The starting design is an antibody Fv directed at a HicB-like antitoxin domain protein from Acidobacteriota.

Target sequence: MPKAKKTYSYQINVVPEKEGGYTVLVPSLPGCISYGASVEEAAANAREAIELHLENLAAHKEPIPDGNDSVCIFTTLVQVTPSHV

Starting design: VH: DVQLQESGPSLVKPSQTLSLTCSVTGDLIRNGNWSWIRKFPGNRLEYMGYVLHNGYPFYNPSLKSRISITRDTSKNQYYLDLNSVTTEDTATYYCANNQNFYWGQGTLVTVSA VL: DIVLTQSPATLSVTPGNSVSLSCRASQSVGRFLHWYQQKSHESPRLLIKAASIRGSGIPSRFSGSGSGTDFTLSINSVETEDFGMYFCQQMFRRPMTFGGGTKLEIK

Structure prediction before any mutation:
Amino acid sequence: MPKAKKTYSYQINVVPEKEGGYTVLVPSLPGCISYGASVEEAAANAREAIELHLENLAAHKEPIPDGNDSVCIFTTLVQVTPSHV
Amino acid sequence: DVQLQESGPSLVKPSQTLSLTCSVTGDLIRNGNWSWIRKFPGNRLEYMGYVLHNGYPFYNPSLKSRISITRDTSKNQYYLDLNSVTTEDTATYYCANNQNFYWGQGTLVTVSA
Amino acid sequence: DIVLTQSPATLSVTPGNSVSLSCRASQSVGRFLHWYQQKSHESPRLLIKAASIRGSGIPSRFSGSGSGTDFTLSINSVETEDFGMYFCQQMFRRPMTFGGGTKLEIK
Repeated sequence: MPKAKKTYSYQINVVPEKEGGYTVLVPSLPGCISYGASVEEAAANAREAIELHLENLAAHKEPIPDGNDSVCIFTTLVQVTPSHV
Repeated sequence: DVQLQESGPSLVKPSQTLSLTCSVTGDLIRNGNWSWIRKFPGNRLEYMGYVLHNGYPFYNPSLKSRISITRDTSKNQYYLDLNSVTTEDTATYYCANNQNFYWGQGTLVTVSA
Repeated sequence: DIVLTQSPATLSVTPGNSVSLSCRASQSVGRFLHWYQQKSHESPRLLIKAASIRGSGIPSRFSGSGSGTDFTLSINSVETEDFGMYFCQQMFRRPMTFGGGTKLEIK
């Protein structure tokens, strides 16, 4: 039976830019860069960029990193309305 | 193997636009991020900008609005246009990909009256 | 812009000896620091990516270390083919920047 495709997890660094939008860097995939006008768009574009980067590595028989060893990080937003500012 | 080859004029007059082409073989430009870098006399390197896999460009602010980087995925080429050049734009120009860190051979462009 | 300062500017070495080249960043770049070699009339060749990962086909005598602001490229037992220019590059923050280079020359 063929093996199931491996799933990879990569940490992304989302960097706000002074001129607006967000640049995304991928620590374990040097040279993988993407950008979006919102965090949501930047993350979606990063997924695309990462997939293309991995395909490029495979096509050139380069090692594919396992990511940053898949540390589970949970991040959430909390909305607040201060009673006085 | 991925190969990048710069082409364009070797001599440009001040106030004109420098236009260069990078022809890529062995990879598809839609699959990656593609850069222009220049090396001045005296060995100083400047990262001019890049175009992302989805066509979105980034330009070094040092070039203000003089720079444009575009691509034609059907020809597997990407381009540099640098407007209003001066003698200070004399440099060797390289195209490069970010994923594999391959560089073209470079092309010397001299800006002279 | 993140300034990368390479030292020394010139390093004279007898083949067979080992050397270390320094690259310092004006602010942290994490591990987004790459090293290139450029010989006369050639384009740059990647040596080390992400501070410590050797590029494909790079001899094991080349190694990189550091993170944050202080980075080192080490060459064990320098060979005659190693003479030339060495540049560091950061890809942490736009605009990406290069160091001024270290010239490795025969003593």

Every structure and outcome here is a prediction, with no measurements behind it. Numbering runs sequentially along each chain and follows no antibody scheme.

Heavy N33 hydrogen-bonds to the backbone of target I33, and heavy L52 lies across target I33 to Y35. Heavy D27, H53, Q99 and N100 meet the target's helical stretch from E48 to N56. The light chain covers the target's loop around P30, and light R94 reaches an acidic patch. This design is the first reference, and changes carry forward only when they improve on the reference.

## Trial 1: light 50

The change is A to W at light position 50, where alanine rests against target P30. Against the target, this variant is predicted to perform worse than the reference. It has no reliable modelled pose; the indole is probably too bulky for the space beside the proline.

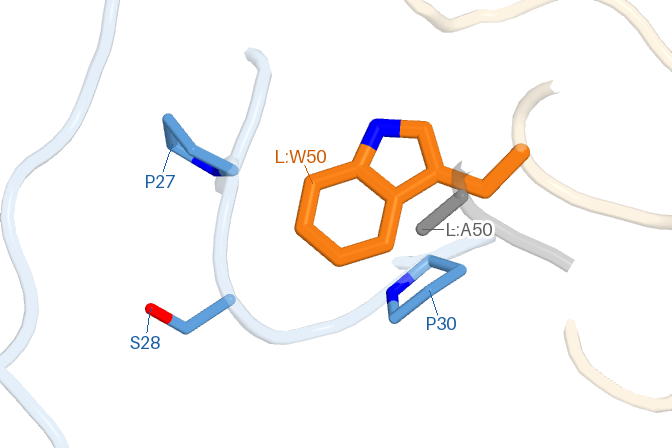
A to W at light position 50 near target P27, S28 and P30, with the old side chain gray, the new one orange and target residues blue. Each close-up shows one of several predicted models, with close polar atoms joined by dashes; the discussion ignores those that don't recur across predictions.

## Trial 2: heavy 52

Consider L to K at heavy position 52, which covers target I33, S34 and Y35. It hurts predicted binding badly. No convincing pose emerges, likely because a charge is costly to bury on this largely nonpolar patch.

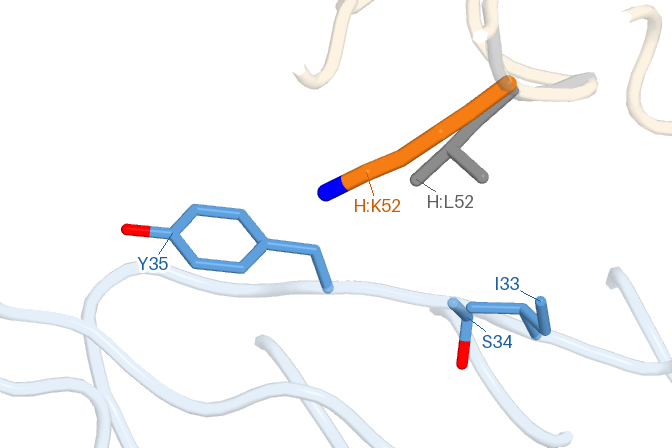
L to K at heavy position 52, overlaid on the earlier pose, with target I33, S34 and Y35.

## Trial 3: heavy 31, 50, 56 and light 32

This trial combines N to F at heavy position 31, Y to F at heavy 50, Y to K at heavy 56 and F to W at light 32. The old residues touch target L52, I33, Y35 and L25 to P27, respectively. The binder bearing all four is predicted to perform like the reference.

Heavy F31 and light W32 keep the same partners. Heavy K56 leaves target Y35, which heavy F50 and F58 now meet. Heavy L52 loses target I33 and S34, while light M91 picks up that isoleucine. Gains and losses may cancel.

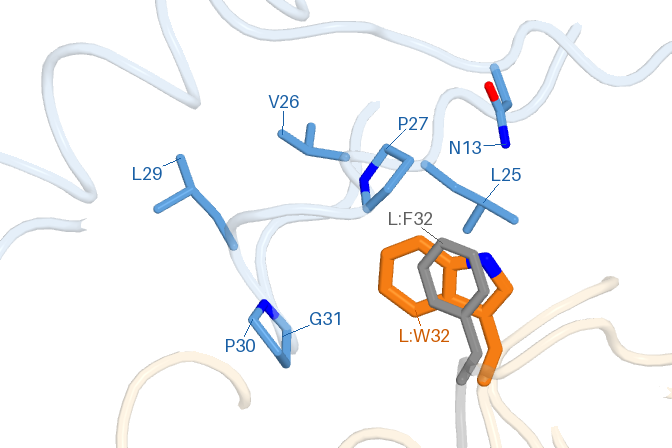
F to W at light position 32, with target residues including L25, V26 and P27.

## Trial 4: light 92

Next is F to L at light position 92, whose ring only grazes target L25. Predicted call: little effect on binding. Leucine makes the same marginal contact, suggesting that the ring contributes little.

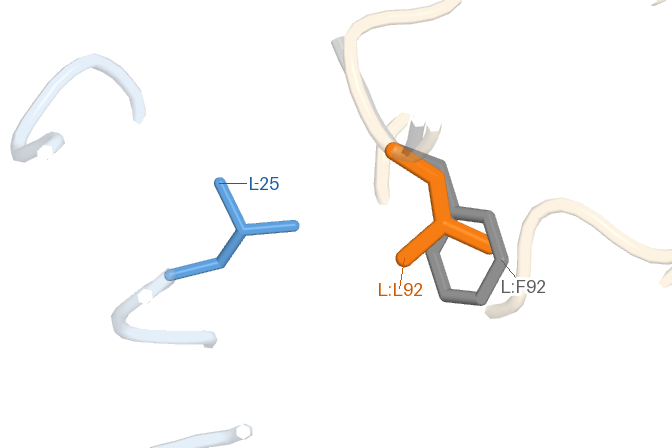
F to L at light position 92 beside target L25.

## Trial 5: light 94

The change is R to Y at light position 94. The arginine forms salt bridges with target E17 and E19 and a hydrogen bond with target T23. The variant's computed performance is worse than the reference's. Its pose is uncertain, but neutral tyrosine cannot form salt bridges, which probably explains the loss.

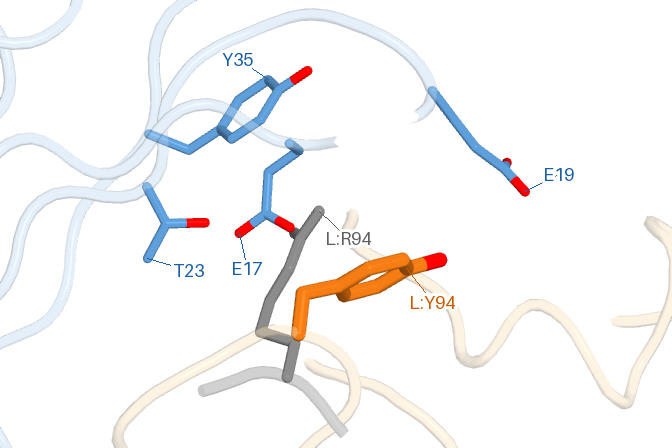
R to Y at light position 94, with target E17, E19, T23 and Y35.

## Trial 6: light 92

Take F to W at light position 92, on the fringe of target L25. It leaves predicted binding about the same. The larger ring does settle against that leucine, but this peripheral contact seems to be worth little.

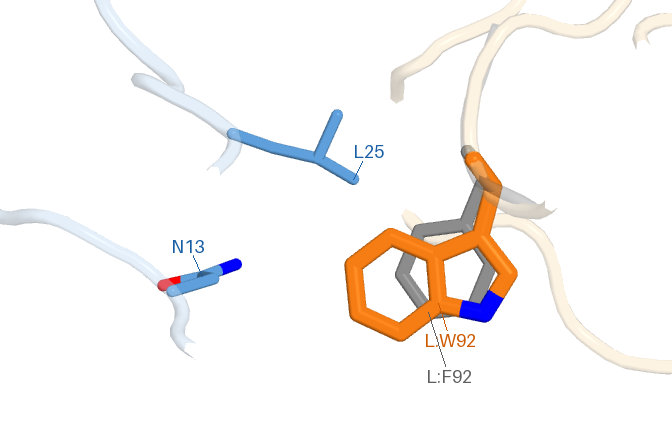
F to W at light position 92, with target N13 and L25.

## Trial 7: heavy 53

H to K at heavy position 53 replaces a ring that hydrogen-bonds to target E48 and lies against target E48, A49 and L52. The binder bearing lysine is predicted to underperform the reference. It cannot be placed reliably. Although its charge complements the glutamate, lysine may lack the compact shape that fits this helix.

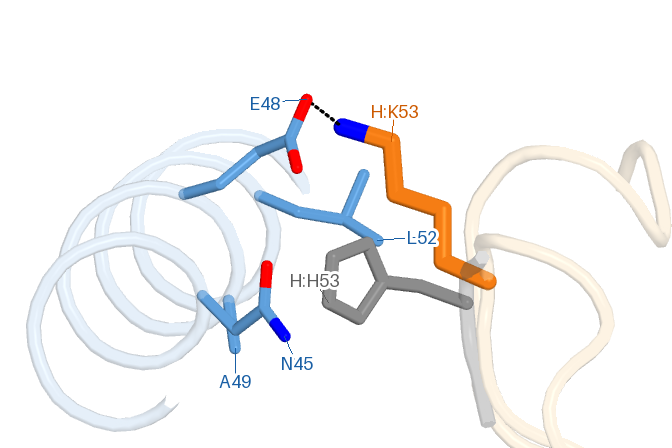
H to K at heavy position 53, with target N45, E48, A49 and L52.

## Trial 8: light 91

Here the change is M to L at light position 91, which brushes target L25, G31 and I33. The prediction is essentially unchanged binding. Leucine still skims target L25 and G31, so one loose hydrophobic contact apparently replaces another.

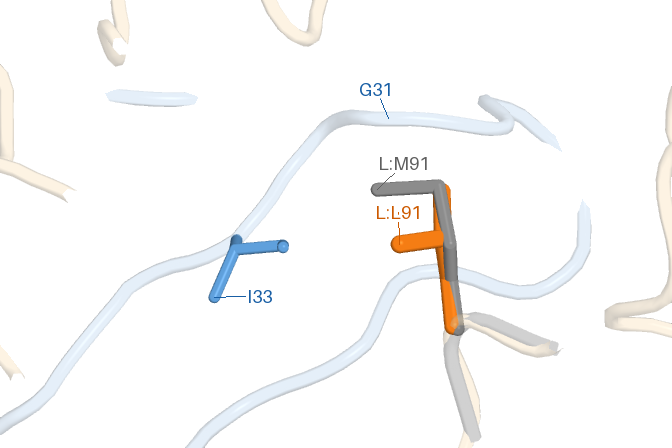
M to L at light position 91, with target G31 and I33.

## Trial 9: light 56

S to T at light position 56 alters a residue with no stable target contact. The variant is expected to perform on par with the reference. Threonine just reaches target E62, probably too lightly to matter.

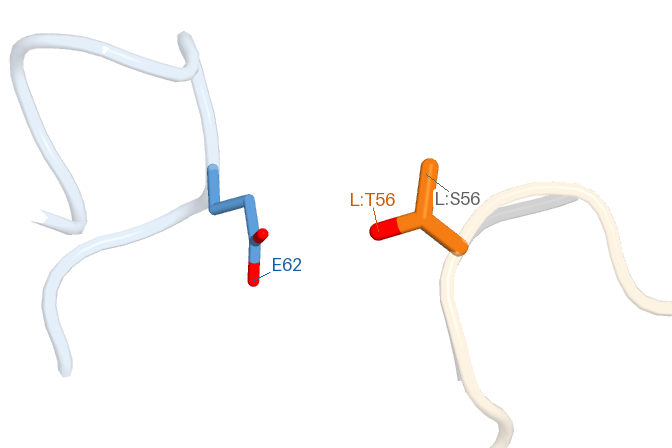
S to T at light position 56 near target E62.

## Trial 10: heavy 31 and 99

Consider N to H at heavy position 31 with Q to N at heavy 99, where the old residues touch target L52 and H53, respectively. The pair helps predicted binding and becomes the reference.

Heavy H31 stays against target L52, while the shorter amide of heavy N99 adds a hydrogen bond to target H53. That bond is a plausible cause, though neither change is tested alone.

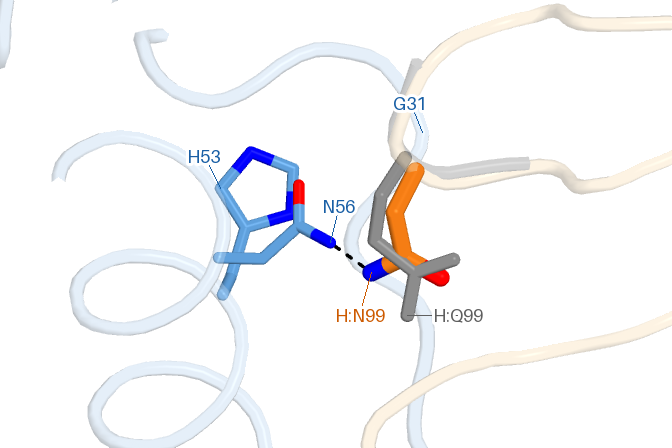
Q to N at heavy position 99, with target G31, H53 and N56.

## Trial 11: light 50

A to W at light position 50 is tried on the new reference, where alanine still meets target P30. This binder is predicted to underperform the reference by a wide margin. Again no dependable pose is found, consistent with crowding at the target's loop.

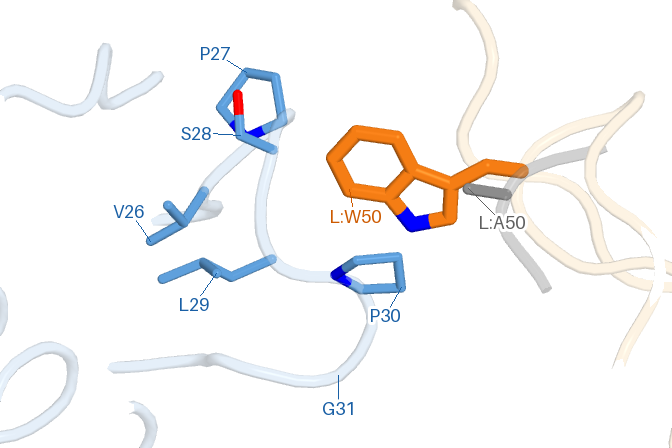
A to W at light position 50 beside target V26 to G31.

## Trial 12: heavy 32

Next is G to L at heavy position 32, where glycine has no lasting contact with the target. Predicted call: greatly enhanced binding, making this the reference.

Leucine lies against target N56, and target H60 gains a hydrogen bond from heavy D27 while losing contact with heavy V2. The added side chain probably fills a gap beside the helix and may steady its own loop.

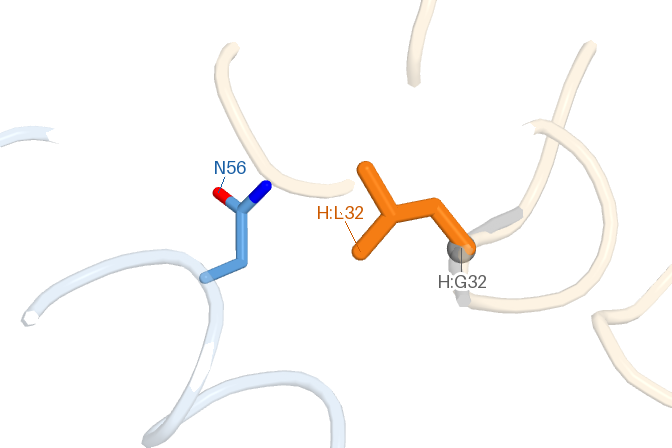
G to L at heavy position 32 beside target N56.

## Trial 13: heavy 100

The change is N to G at heavy position 100, which hydrogen-bonds to target N56. The variant is predicted to perform far worse than the reference. With no trustworthy pose, the cause is unclear. Beyond losing the bond, removing the side chain altogether may leave a gap or make the loop too flexible.

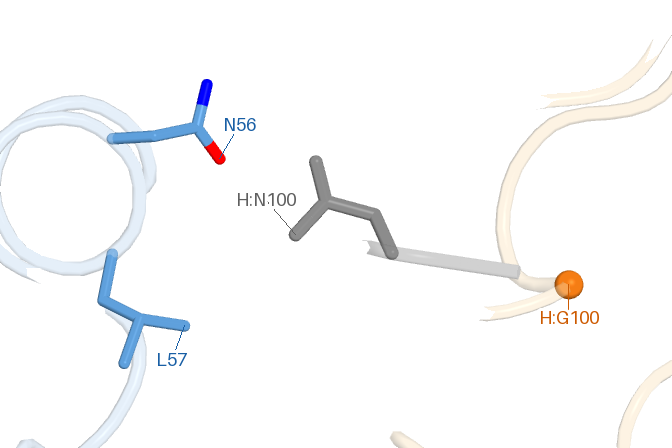
N to G at heavy position 100, overlaid on the earlier pose, with target N56 and L57.

## Trial 14: heavy 54, 100 and light 31, 91

Take N to T at heavy positions 54 and 100, R to Q at light 31 and M to E at light 91. Beforehand, heavy N54 grazes target N45, heavy N100 bonds to target N56, light R31 has no steady partner, and light M91 brushes target L25, G31 and I33. Together the changes help predicted binding, and all enter the reference.

Light E91 hydrogen-bonds to the backbone of target G31. Heavy T54 and T100 only skim target N45 and N56, and light Q31 stays free. Heavy F58 gains target Y35, while heavy D27 loses its packing against target H60. The backbone bond may drive the gain, but no change is isolated. The hydrogen bond from heavy 100 appears dispensable here.

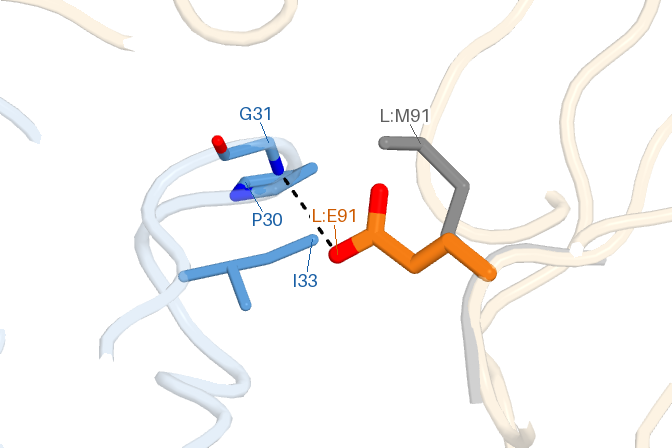
M to E at light position 91, with target P30, G31 and I33.

## Trial 15: heavy 99 and light 93

This trial pairs N to L at heavy position 99 with R to K at light 93. The asparagine hydrogen-bonds to target H53, and the arginine grazes target V15. The binder bearing both falls far below the reference in predicted binding.

Heavy L99 contacts target G31, C32 and H53 without the bond, and light K93 has no steady partner. Losing the polar match to the histidine is the likelier cause, although the light change may contribute.

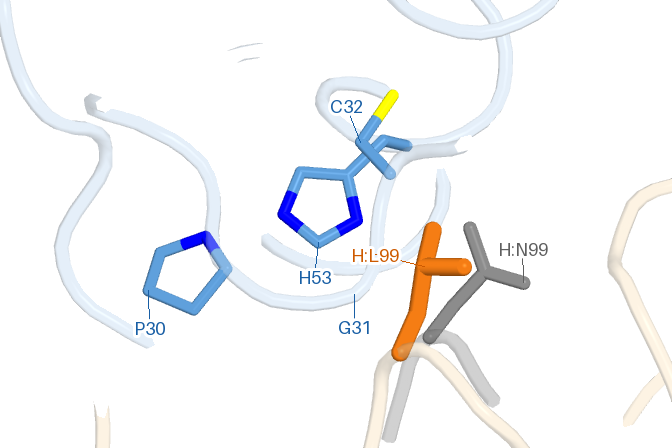
N to L at heavy position 99, with target P30, G31, C32 and H53.

## Trial 16: heavy 57

P to T at heavy position 57 replaces a residue with no consistent target contact. The prediction is enhanced binding, and the change joins the reference.

Threonine has no steady partner either. Elsewhere, light R94 regains its hydrogen bond to target T23, and heavy F58 leaves target Y35. These contacts do not clearly explain the gain; removing proline may let the loop settle differently.

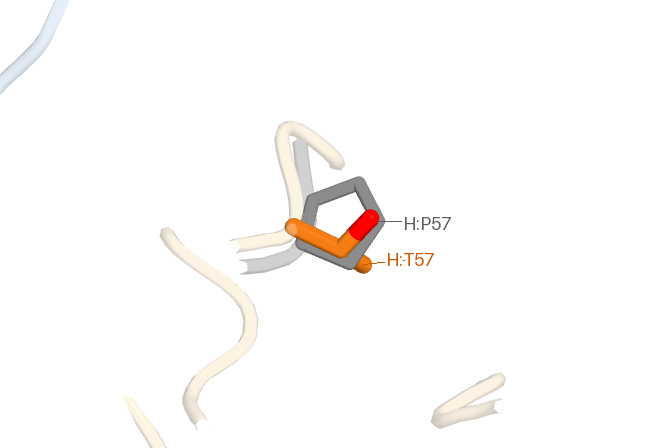
P to T at heavy position 57, with no target residue close enough to draw.

## Trial 17: heavy 52

The change is L to F at heavy position 52, over target I33, S34 and Y35. The variant is predicted to perform worse than the reference.

Phenylalanine keeps those partners and light M96 gains target I33, but light F32 loses target V26 and light R94 loses its bond to target T23. The larger ring may shift how the whole Fv sits.

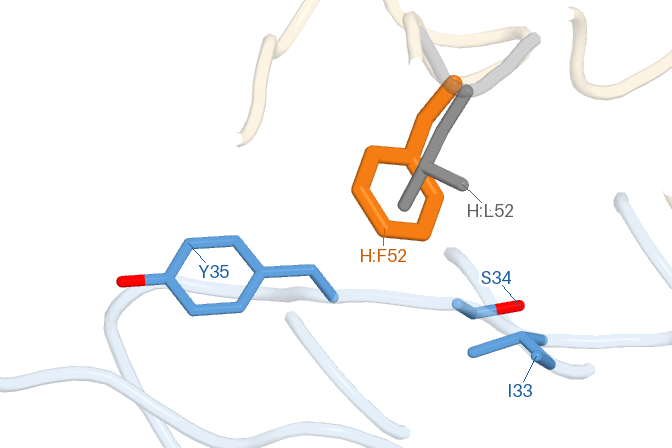
L to F at heavy position 52, with target I33, S34 and Y35.

## The resulting design

The best design comes from trial 16: VH: DVQLQESGPSLVKPSQTLSLTCSVTGDLIRHLNWSWIRKFPGNRLEYMGYVLHTGYTFYNPSLKSRISITRDTSKNQYYLDLNSVTTEDTATYYCANNNTFYWGQGTLVTVSA VL: DIVLTQSPATLSVTPGNSVSLSCRASQSVGQFLHWYQQKSHESPRLLIKAASIRGSGIPSRFSGSGSGTDFTLSINSVETEDFGMYFCQQEFRRPMTFGGGTKLEIK

It carries heavy H31, L32, T54, T57, N99 and T100 with light Q31 and E91, and its predicted binding is far better than the starting design's.

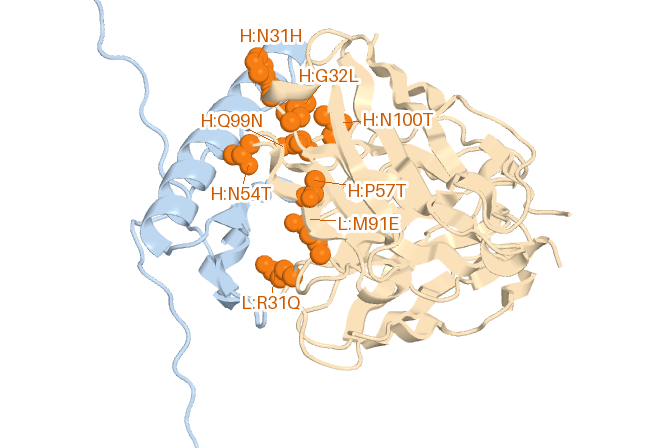
The whole final complex, with the target pale blue, the binder pale orange and side chains that differ from the start as orange spheres.

## What this target wants

Along the target's helix, the predictions favor leucine at heavy 32 against target N56, surrounded by well-matched polar groups: heavy D27 to target N56 and H60, heavy H53 to target E48, and heavy N99 to target H53. Over target I33 to Y35 they favor a medium-sized aliphatic residue at heavy 52, beside the backbone bond from heavy N33. Away from direct contact, threonine is preferred to proline at heavy 57.

On the light chain, they favor a small residue at 50 against target P30, arginine at 94 for target E17 and T23, and possibly a hydrogen-bond acceptor at 91 for target G31. Support for light E91 and heavy N99 comes only from combined changes. The substitutions tried at light 56 and 92 make little difference.

The predictions argue against bulk at light 50, lysine at heavy 52 or 53, phenylalanine at heavy 52, glycine at heavy 100, losing the charge at light 94 and, probably, a nonpolar residue at heavy 99.